Researcher: What is the target, and where does the binder sit on it?

Modeller: It is a thioredoxin domain-containing protein from Ignicoccus, possibly just one domain of it. The binder, an antibody Fv, covers parts of its helices, strands and loops, a surface that mixes charged and hydrophobic side chains. All structures and binding changes here are computed predictions, not measurements.

Researcher: The target sequence is: MITSYEEFEEKIKEGVSVVVFTAEWVPASKRLVEKLVEYLENFKVKVIEVDVAMAPRVMSEERVFIIPTVKVYLNGKVVITQEDTTGNVAVDAEHLRRALKEVMKRKGVPLR

The starting design is: VH: EVKLEESGGGLVQPGGSMKLSCAASGFTFSKKNMDWVRQSPEKGLEWVAEIIKEAYDLATNYAESVKGRFTISRDDSRSVVYLQMNNLKPEDTGIYYCTGGTLQYWGQGTTLTVSS VL: DIVLTQSPASLAVSLGQRATISCRASESASNSGLNFMNWFQQKAGQPPKFLIYAVSNLASGVPARFSGSGSGTDFSLIIHPVEEDDTAVYFCQQFLKLPWTFGGGTKLEIK

Here is the predicted structure of the unmutated complex.
Amino acid sequence: MITSYEEFEEKIKEGVSVVVFTAEWVPASKRLVEKLVEYLENFKVKVIEVDVAMAPRVMSEERVFIIPTVKVYLNGKVVITQEDTTGNVAVDAEHLRRALKEVMKRKGVPLR
Amino acid sequence: EVKLEESGGGLVQPGGSMKLSCAASGFTFSKKNMDWVRQSPEKGLEWVAEIIKEAYDLATNYAESVKGRFTISRDDSRSVVYLQMNNLKPEDTGIYYCTGGTLQYWGQGTTLTVSS
Amino acid sequence: DIVLTQSPASLAVSLGQRATISCRASESASNSGLNFMNWFQQKAGQPPKFLIYAVSNLASGVPARFSGSGSGTDFSLIIHPVEEDDTAVYFCQQFLKLPWTFGGGTKLEIK
Repeated sequence: MITSYEEFEEKIKEGVSVVVFTAEWVPASKRLVEKLVEYLENFKVKVIEVDVAMAPRVMSEERVFIIPTVKVYLNGKVVITQEDTTGNVAVDAEHLRRALKEVMKRKGVPLR
Repeated sequence: EVKLEESGGGLVQPGGSMKLSCAASGFTFSKKNMDWVRQSPEKGLEWVAEIIKEAYDLATNYAESVKGRFTISRDDSRSVVYLQMNNLKPEDTGIYYCTGGTLQYWGQGTTLTVSS
Repeated sequence: DIVLTQSPASLAVSLGQRATISCRASESASNSGLNFMNWFQQKAGQPPKFLIYAVSNLASGVPARFSGSGSGTDFSLIIHPVEEDDTAVYFCQQFLKLPWTFGGGTKLEIK
């Protein structure tokens, strides 16, 4: 479980990281993590959960203002921010998966 | 140890220009958001500008009162943040603090006085 | 802009007693059950020092006698027990919505 900003930075610094900002009082945010692990299991990506109650400094430094928020990092650089989730985790995960494929194709980054 | 050291303040006439610099050390500069905050007796603490870390393409935001007149920038290779201030007004008078890590770290401040 | 109004403007508290500082926001500084309010301490001749982030999380090195609470539009900083070293001006600061804004400050003195 991530509790410091330094730990977070270390985890996202290389490769493709799909970070989900969650809170226990937003159960859909926790289910979105599980759905993304499922939908992205064949991709060479890391799905990382940041519970904002446990890591409020990461929340503030990454400018997270709504839960859930999903951010995708490529070698530590943010390339996708998804804040407009519907609350339907299957729909939200599929939207993220499509965006991930499109952006990484455009950048020439293989997901396999 | 985190250190932020501002320089470049002083006395300037209304309508003039001034450039502030802030040298940073003790943290990974390219991975931290940087801000300028000013303080005056009349208005207290006021956020002025931010420049977000490299991971966010160094995006900038400004307080409405300085938009169009002030420009924040950073040189990550030198660990320095700048504030270019043009068309200065008496209302800009105050102590200017360099801050890092979303207001976590603060310098000692440099004083700008805009007076005729 | 979210306007932050602190009360009282100044406060004199006996050594060892409880100090309570209020911060009221002109609109909610909360979203998704999160509270976007920080507290800063400023001693005479010094820059502000980060004290509490996101209402209740103490910054490194801040003693446990400092605590925070609140949600929505009403937030509090509590110092108990008050010590001589706590003489300072205290500011609340919201980080939900740009521009970041600060309260006007509360001056704490030890009687």

Modeller: Numbering runs sequentially along each chain rather than by an antibody scheme. Binder residues carry VH or VL, and residues without a prefix are the target's.

Researcher: Do VH Q104E and VL N57Y make the starting design stickier?

Modeller: Yes, it is predicted to be stickier, and both edits carry forward. In CDR-H3, VH Q104 hydrogen-bonds to R57 and rests against it. Glutamate keeps the packing and forms a salt bridge with that positive side chain. In CDR-L2, VL N57 has no lasting contact, whereas tyrosine reaches the ring of P56. VH T102 also gains a hydrogen bond to R63. Either edit could be responsible.

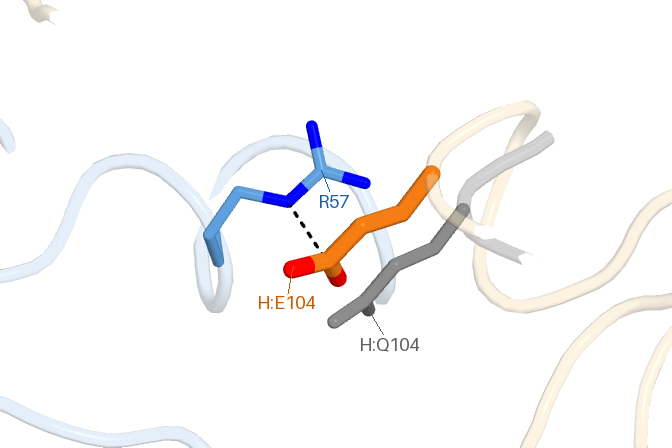
VH Q104E beside target R57, with the old side chain gray, the new one orange and the target residue blue. The close-ups each come from a single predicted structure, whose polar contacts are dashed; the text counts only contacts that most of the models share.

Researcher: Is VH Y56W likely to harm binding?

Modeller: Yes, the predicted harm is large, so tyrosine stays. From CDR-H2, it hydrogen-bonds to E62, K71 and Y73 and lies against E62 and V78. Tryptophan adds packing against R63 and K71, but retains hydrogen bonding only to the E62 side chain. Extra surface apparently cannot replace a hydroxyl that both donates and accepts hydrogen bonds.

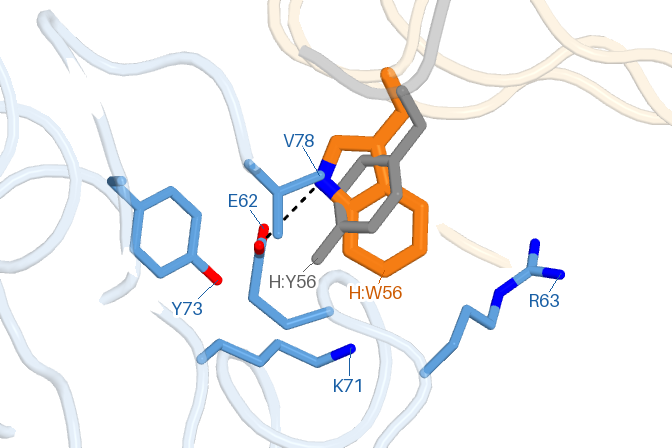
VH Y56W with target E62, R63, K71, Y73 and V78.

Researcher: True or false: VH E104Q with VL S32F would boost affinity.

Modeller: False; predicted affinity goes down, and neither edit is kept. VH Q104 still touches R57 but gives up the salt bridge. In CDR-L1, phenylalanine preserves the contacts of VL S32 with W25, I66 and I67, except for the hydrogen bond to the I67 backbone. Both polar losses may contribute.

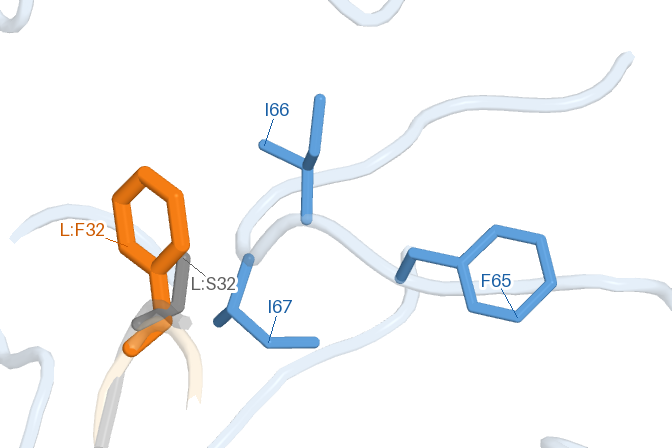
VL S32F with target F65, I66 and I67.

Researcher: With VL N31S and VL S32N, is binding stronger or weaker?

Modeller: Weaker in the prediction, so the mutant is set aside. VL N31 hydrogen-bonds to the F65 backbone, while serine here only grazes that residue. VL N32 keeps the backbone bond to W25 but loses serine's hold on I66 and I67. The loop seems to fit less closely, though the blame cannot be divided between the edits.

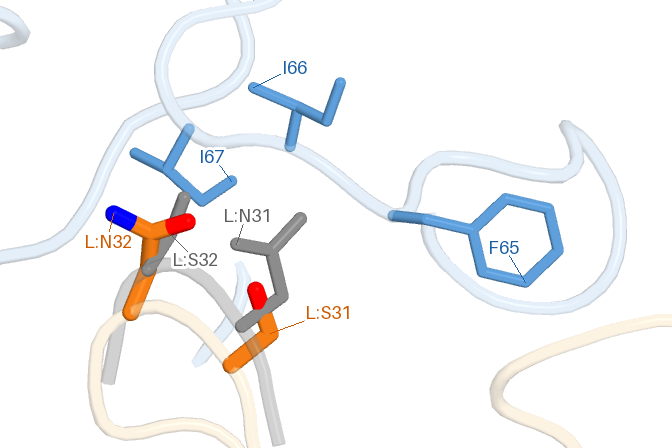
VL N31S and VL S32N with target F65, I66 and I67.

Researcher: Is VH Y56R with VH T102G a downgrade from the best design so far?

Modeller: Yes, a large predicted downgrade, and both are dropped. VH R56 forms a salt bridge with E62 and a hydrogen bond to the G76 backbone, but loses tyrosine's bonds to K71 and Y73. VH T102 hydrogen-bonds to R57, E61 and R63, whereas glycine hardly reaches E61. The new charge pair apparently cannot compensate for disrupting both networks.

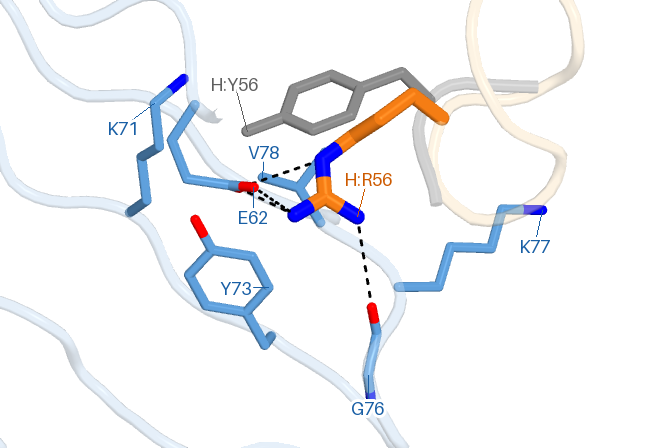
VH Y56R with target E62, K71, Y73, G76, K77 and V78.

Researcher: Do VH I52Q, VH A55P and VH E104D make the binder stickier?

Modeller: No, it is modelled as far less sticky, and none is retained. In CDR-H2, VH Q52 loses isoleucine's faint contact with R63, while VH P55 keeps alanine's backbone bond to V78. VH D104 still pairs with R57 but sits near E61, which could repel it. VH K32 and VH K53 also lose contacts with Y5, suggesting a wider shift that cannot be traced to one edit.

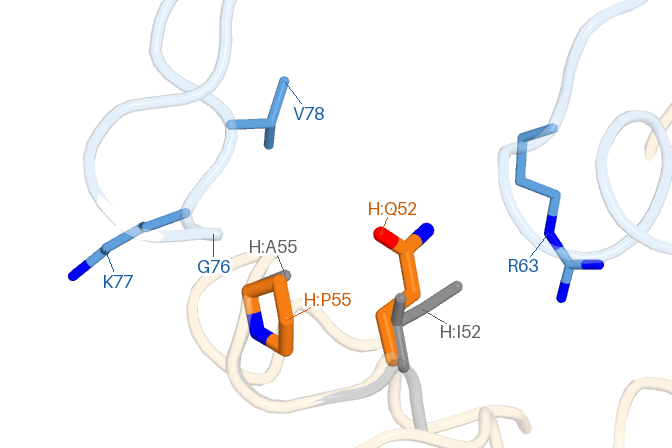
VH A55P and VH I52Q with target R63, G76, K77 and V78.

Researcher: Is VL Y53H likely to be harmful?

Modeller: No, it is predicted to help, and it joins the best design so far. The original framework tyrosine lies against P56, M59 and S60 and hydrogen-bonds to the backbones of P56 and S60. Histidine keeps the P56 packing and hydrogen-bonds to R57. The smaller ring may fit this helix better, but the contacts alone do not clearly explain the gain.

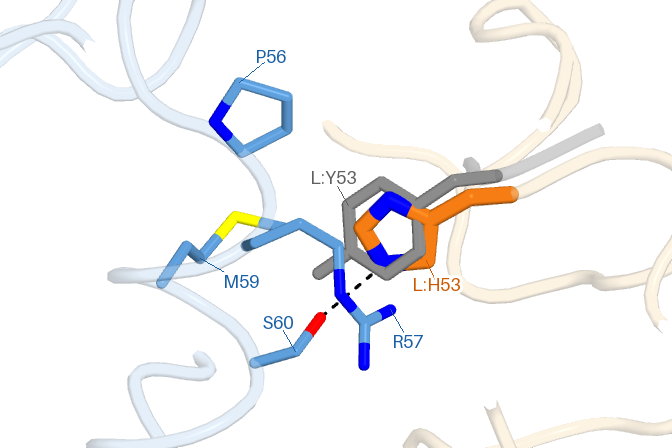
VL Y53H with target P56, R57, M59 and S60.

Researcher: True or false: VL A59E would raise affinity.

Modeller: False; computed affinity stays about level, so alanine remains. From CDR-L2 it makes no regular contact with the target, whereas glutamate forms a salt bridge with R57. Meanwhile VH Y56 loses its bond to the E62 backbone. These changes may cancel, or another acid may add little when R57 already has VH E104 as a partner.

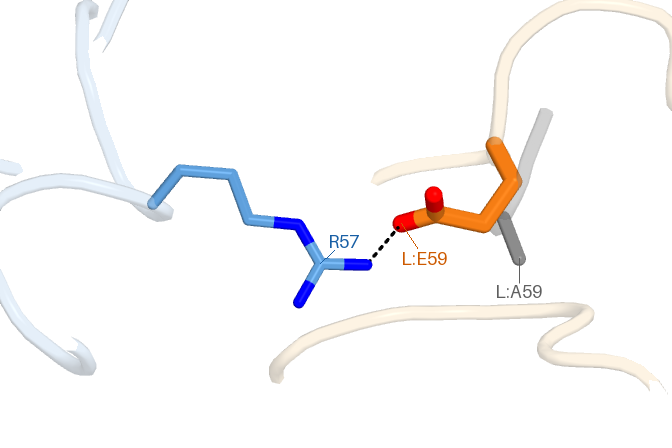
VL A59E with target R57.

Researcher: Which word fits binding with VH K31Y and VH T102Y: stronger or weaker?

Modeller: Neither; it is predicted to be about equal, and the edits are not kept. In CDR-H1, VH K31 has a salt bridge with E9 and a backbone hydrogen bond to Y5. Tyrosine trades these for packing across Y5, E6 and E9. VH Y102 keeps the backbone bond to E61 and rests on S60, but lacks threonine's side-chain bonds to E61 and R63. Added packing may offset the polar losses, or one edit may mask the other.

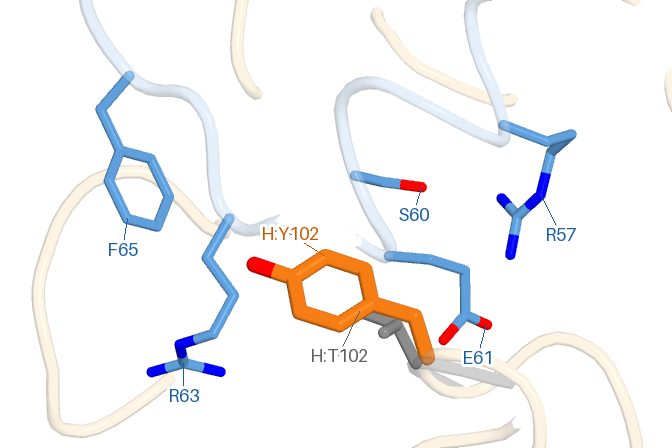
VH T102Y with target R57, S60, E61, R63 and F65.

Researcher: Should the mutant with VH E54W, VH L58Y and VL N31S be considered a downgrade?

Modeller: No, it is a predicted upgrade, and all three carry forward. In CDR-H2, VH E54 does not reliably reach the target, but tryptophan packs against K77, whose long hydrocarbon stem and positive tip both suit an aromatic ring. Neither leucine nor tyrosine at VH 58 settles against the target. VL S31, this time beside VL S32, keeps asparagine's hydrogen bond to the F65 backbone. The tryptophan offers the most visible explanation, but its effect is not isolated.

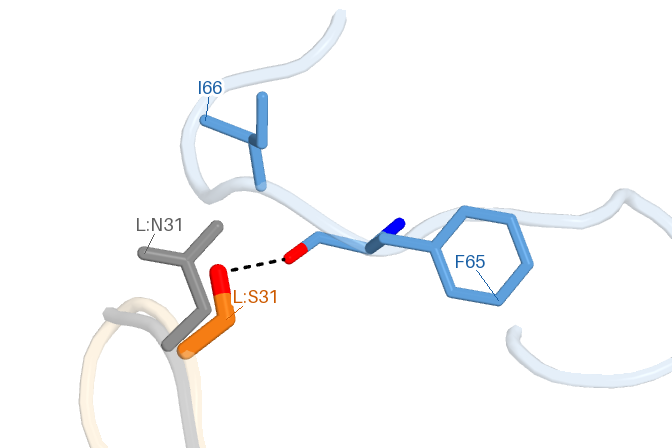
VL N31S with target F65 and I66.

Researcher: Do VH N33R and VH A55L make it stickier to the target?

Modeller: No, it is expected to be far less sticky, and both are discarded. VH N33, in CDR-H1, holds E61 through packing and through backbone and side-chain hydrogen bonds, while the backbone of VH A55 pairs with that of V78. The mutant cannot be placed reliably on the target, so its contacts are unknown. Either larger side chain might crowd a spot where the chains approach closely.

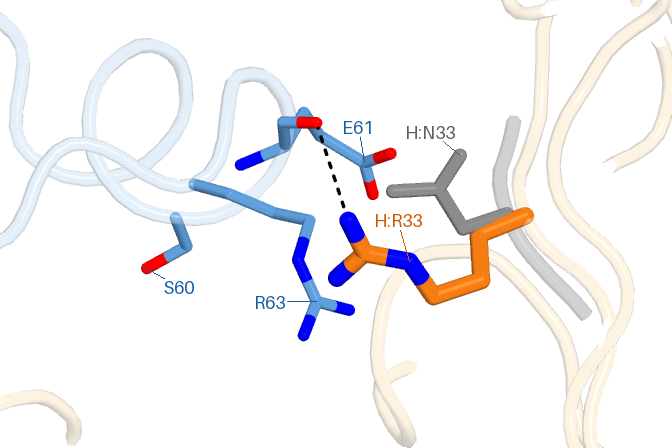
VH N33R with target S60, E61 and R63.

Researcher: Are VH W54E, VL S31N and VL H53Y likely to hurt binding?

Modeller: Yes, they are predicted to hurt, so the best design so far stands. Each restores a starting residue. VH E54 only brushes K77, where tryptophan lies against it. VL N31 makes the same bond to the F65 backbone as serine. VL Y53 now touches R57, in place of histidine's packing and hydrogen bond at P56. The contacts point toward VH 54 and VL 53, in line with the earlier gains, without separating their shares.

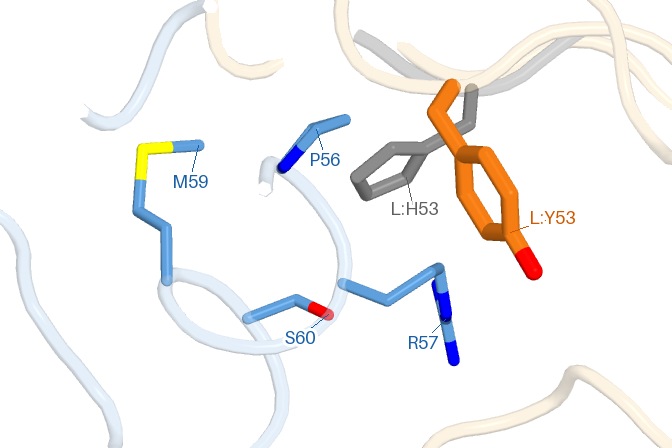
VL H53Y with target P56, R57, M59 and S60.

Researcher: True or false: VH D57W with VL L96M would improve affinity.

Modeller: False; modelled affinity falls sharply, and neither is adopted. VH D57, in CDR-H2, forms a salt bridge with K77, and VL L96, in CDR-L3, sits against F65. The mutant's predicted arrangement is too uncertain to read contacts from. Tryptophan removes the negative charge and adds bulk, while the more flexible methionine may fit F65 less well, but both explanations are guesses from chemistry.

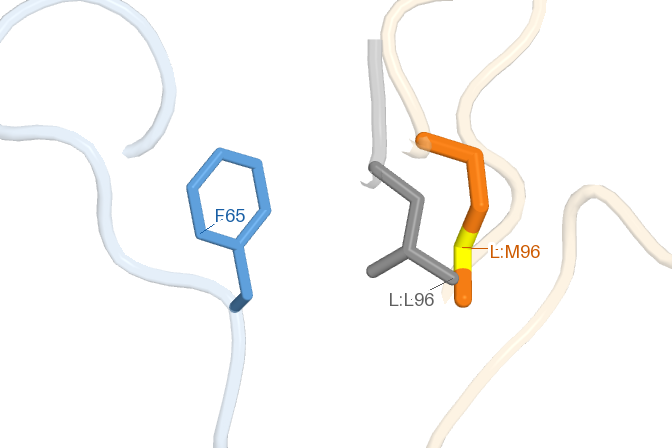
VL L96M with target F65.

Researcher: Is binding stronger or weaker with VH N33Y?

Modeller: Weaker, as computed, so asparagine stays. Tyrosine keeps the hydrogen bond from its own backbone to E61 and lies against E61 and R63, but loses the bonds that asparagine's amide makes to the side chain and backbone of E61. VH Y56 also lets go of the E62 backbone. This single edit suggests that a compact hydrogen-bonding group serves better here than a broad ring.

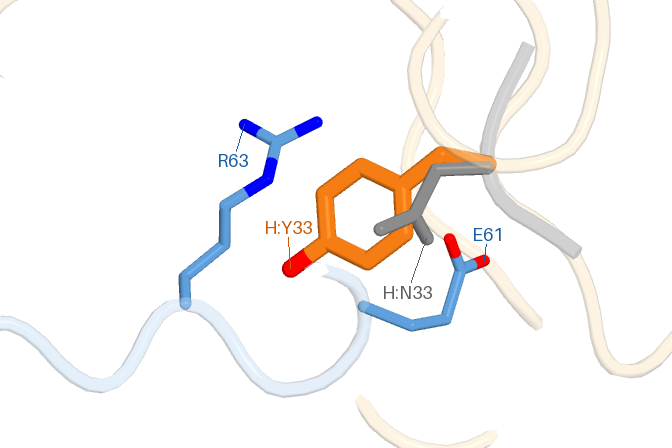
VH N33Y with target E61 and R63.

Researcher: Is VL Y57W a downgrade from the best design so far?

Modeller: No, it is predicted to be essentially a lateral move, and tyrosine is retained. Both rings rest on P56. Tryptophan also reaches A53, and VL H53 gains a hydrogen bond to S60, without a clear benefit. Covering the proline may be most of what this position can offer.

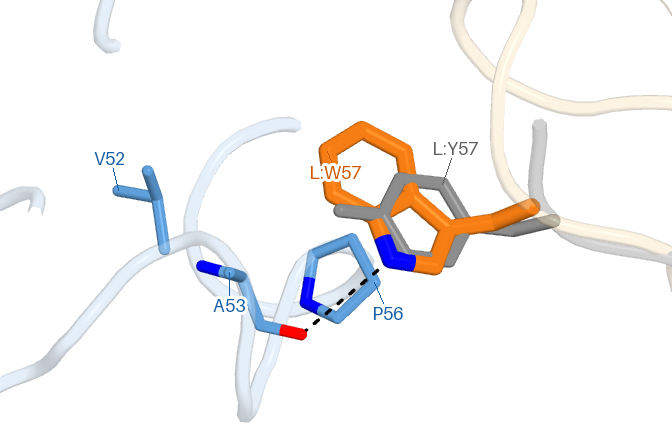
VL Y57W with target V52, A53 and P56.

Researcher: Which design is best overall?

Modeller: The one carrying VH E54W, VH L58Y and VH Q104E with VL N31S, VL Y53H and VL N57Y. It is predicted to bind far better than the starting design, and its interface is modelled with confidence.

Its sequence is: VH: EVKLEESGGGLVQPGGSMKLSCAASGFTFSKKNMDWVRQSPEKGLEWVAEIIKWAYDYATNYAESVKGRFTISRDDSRSVVYLQMNNLKPEDTGIYYCTGGTLEYWGQGTTLTVSS VL: DIVLTQSPASLAVSLGQRATISCRASESASSSGLNFMNWFQQKAGQPPKFLIHAVSYLASGVPARFSGSGSGTDFSLIIHPVEEDDTAVYFCQQFLKLPWTFGGGTKLEIK

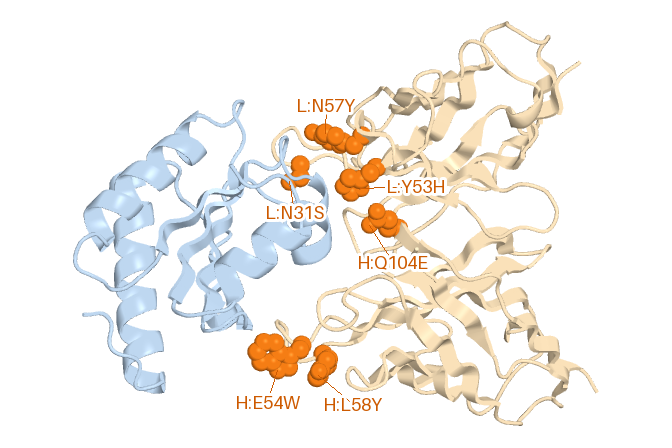
The whole final complex, with the target pale blue, the binder pale orange and the side chains that differ from the start as orange spheres.

Researcher: What does this target want from a binder?

Modeller: The predictions favor precise polar partners around E61, E62 and R63. That means asparagine at VH 33 for E61, and tyrosine at VH 56 to link E62, K71 and Y73. VH T102 bonds to E61 and R63, though tyrosine is tolerated there alongside VH K31Y. Complementary charges surround this center: VH E104 with R57, VH E50 with R63, VH D57 with K77, and VH K53 with E9 and E62.

They also favor a small serine at VL 32 against I66 and I67, and histidine over tyrosine at VL 53. Aromatic rings at VL 57 over P56 and at VH 54 along K77 accompany predicted gains, though neither is introduced alone. VL L34, VL F36, VL F95, VL L96 and VL W100 cover the hydrophobic patch around M59 and F65, a role inferred mainly from their contacts.

The predictions argue against larger residues at VH 33, against replacing VH Y56, and against combinations that remove the acid at VH 57 or shorten or neutralize the one at VH 104. A second acid for R57 or a bigger ring at VL 57 brings no clear predicted gain. The favored approach is to keep the central hydrogen bonds intact and add packing from positions that do not yet engage the target.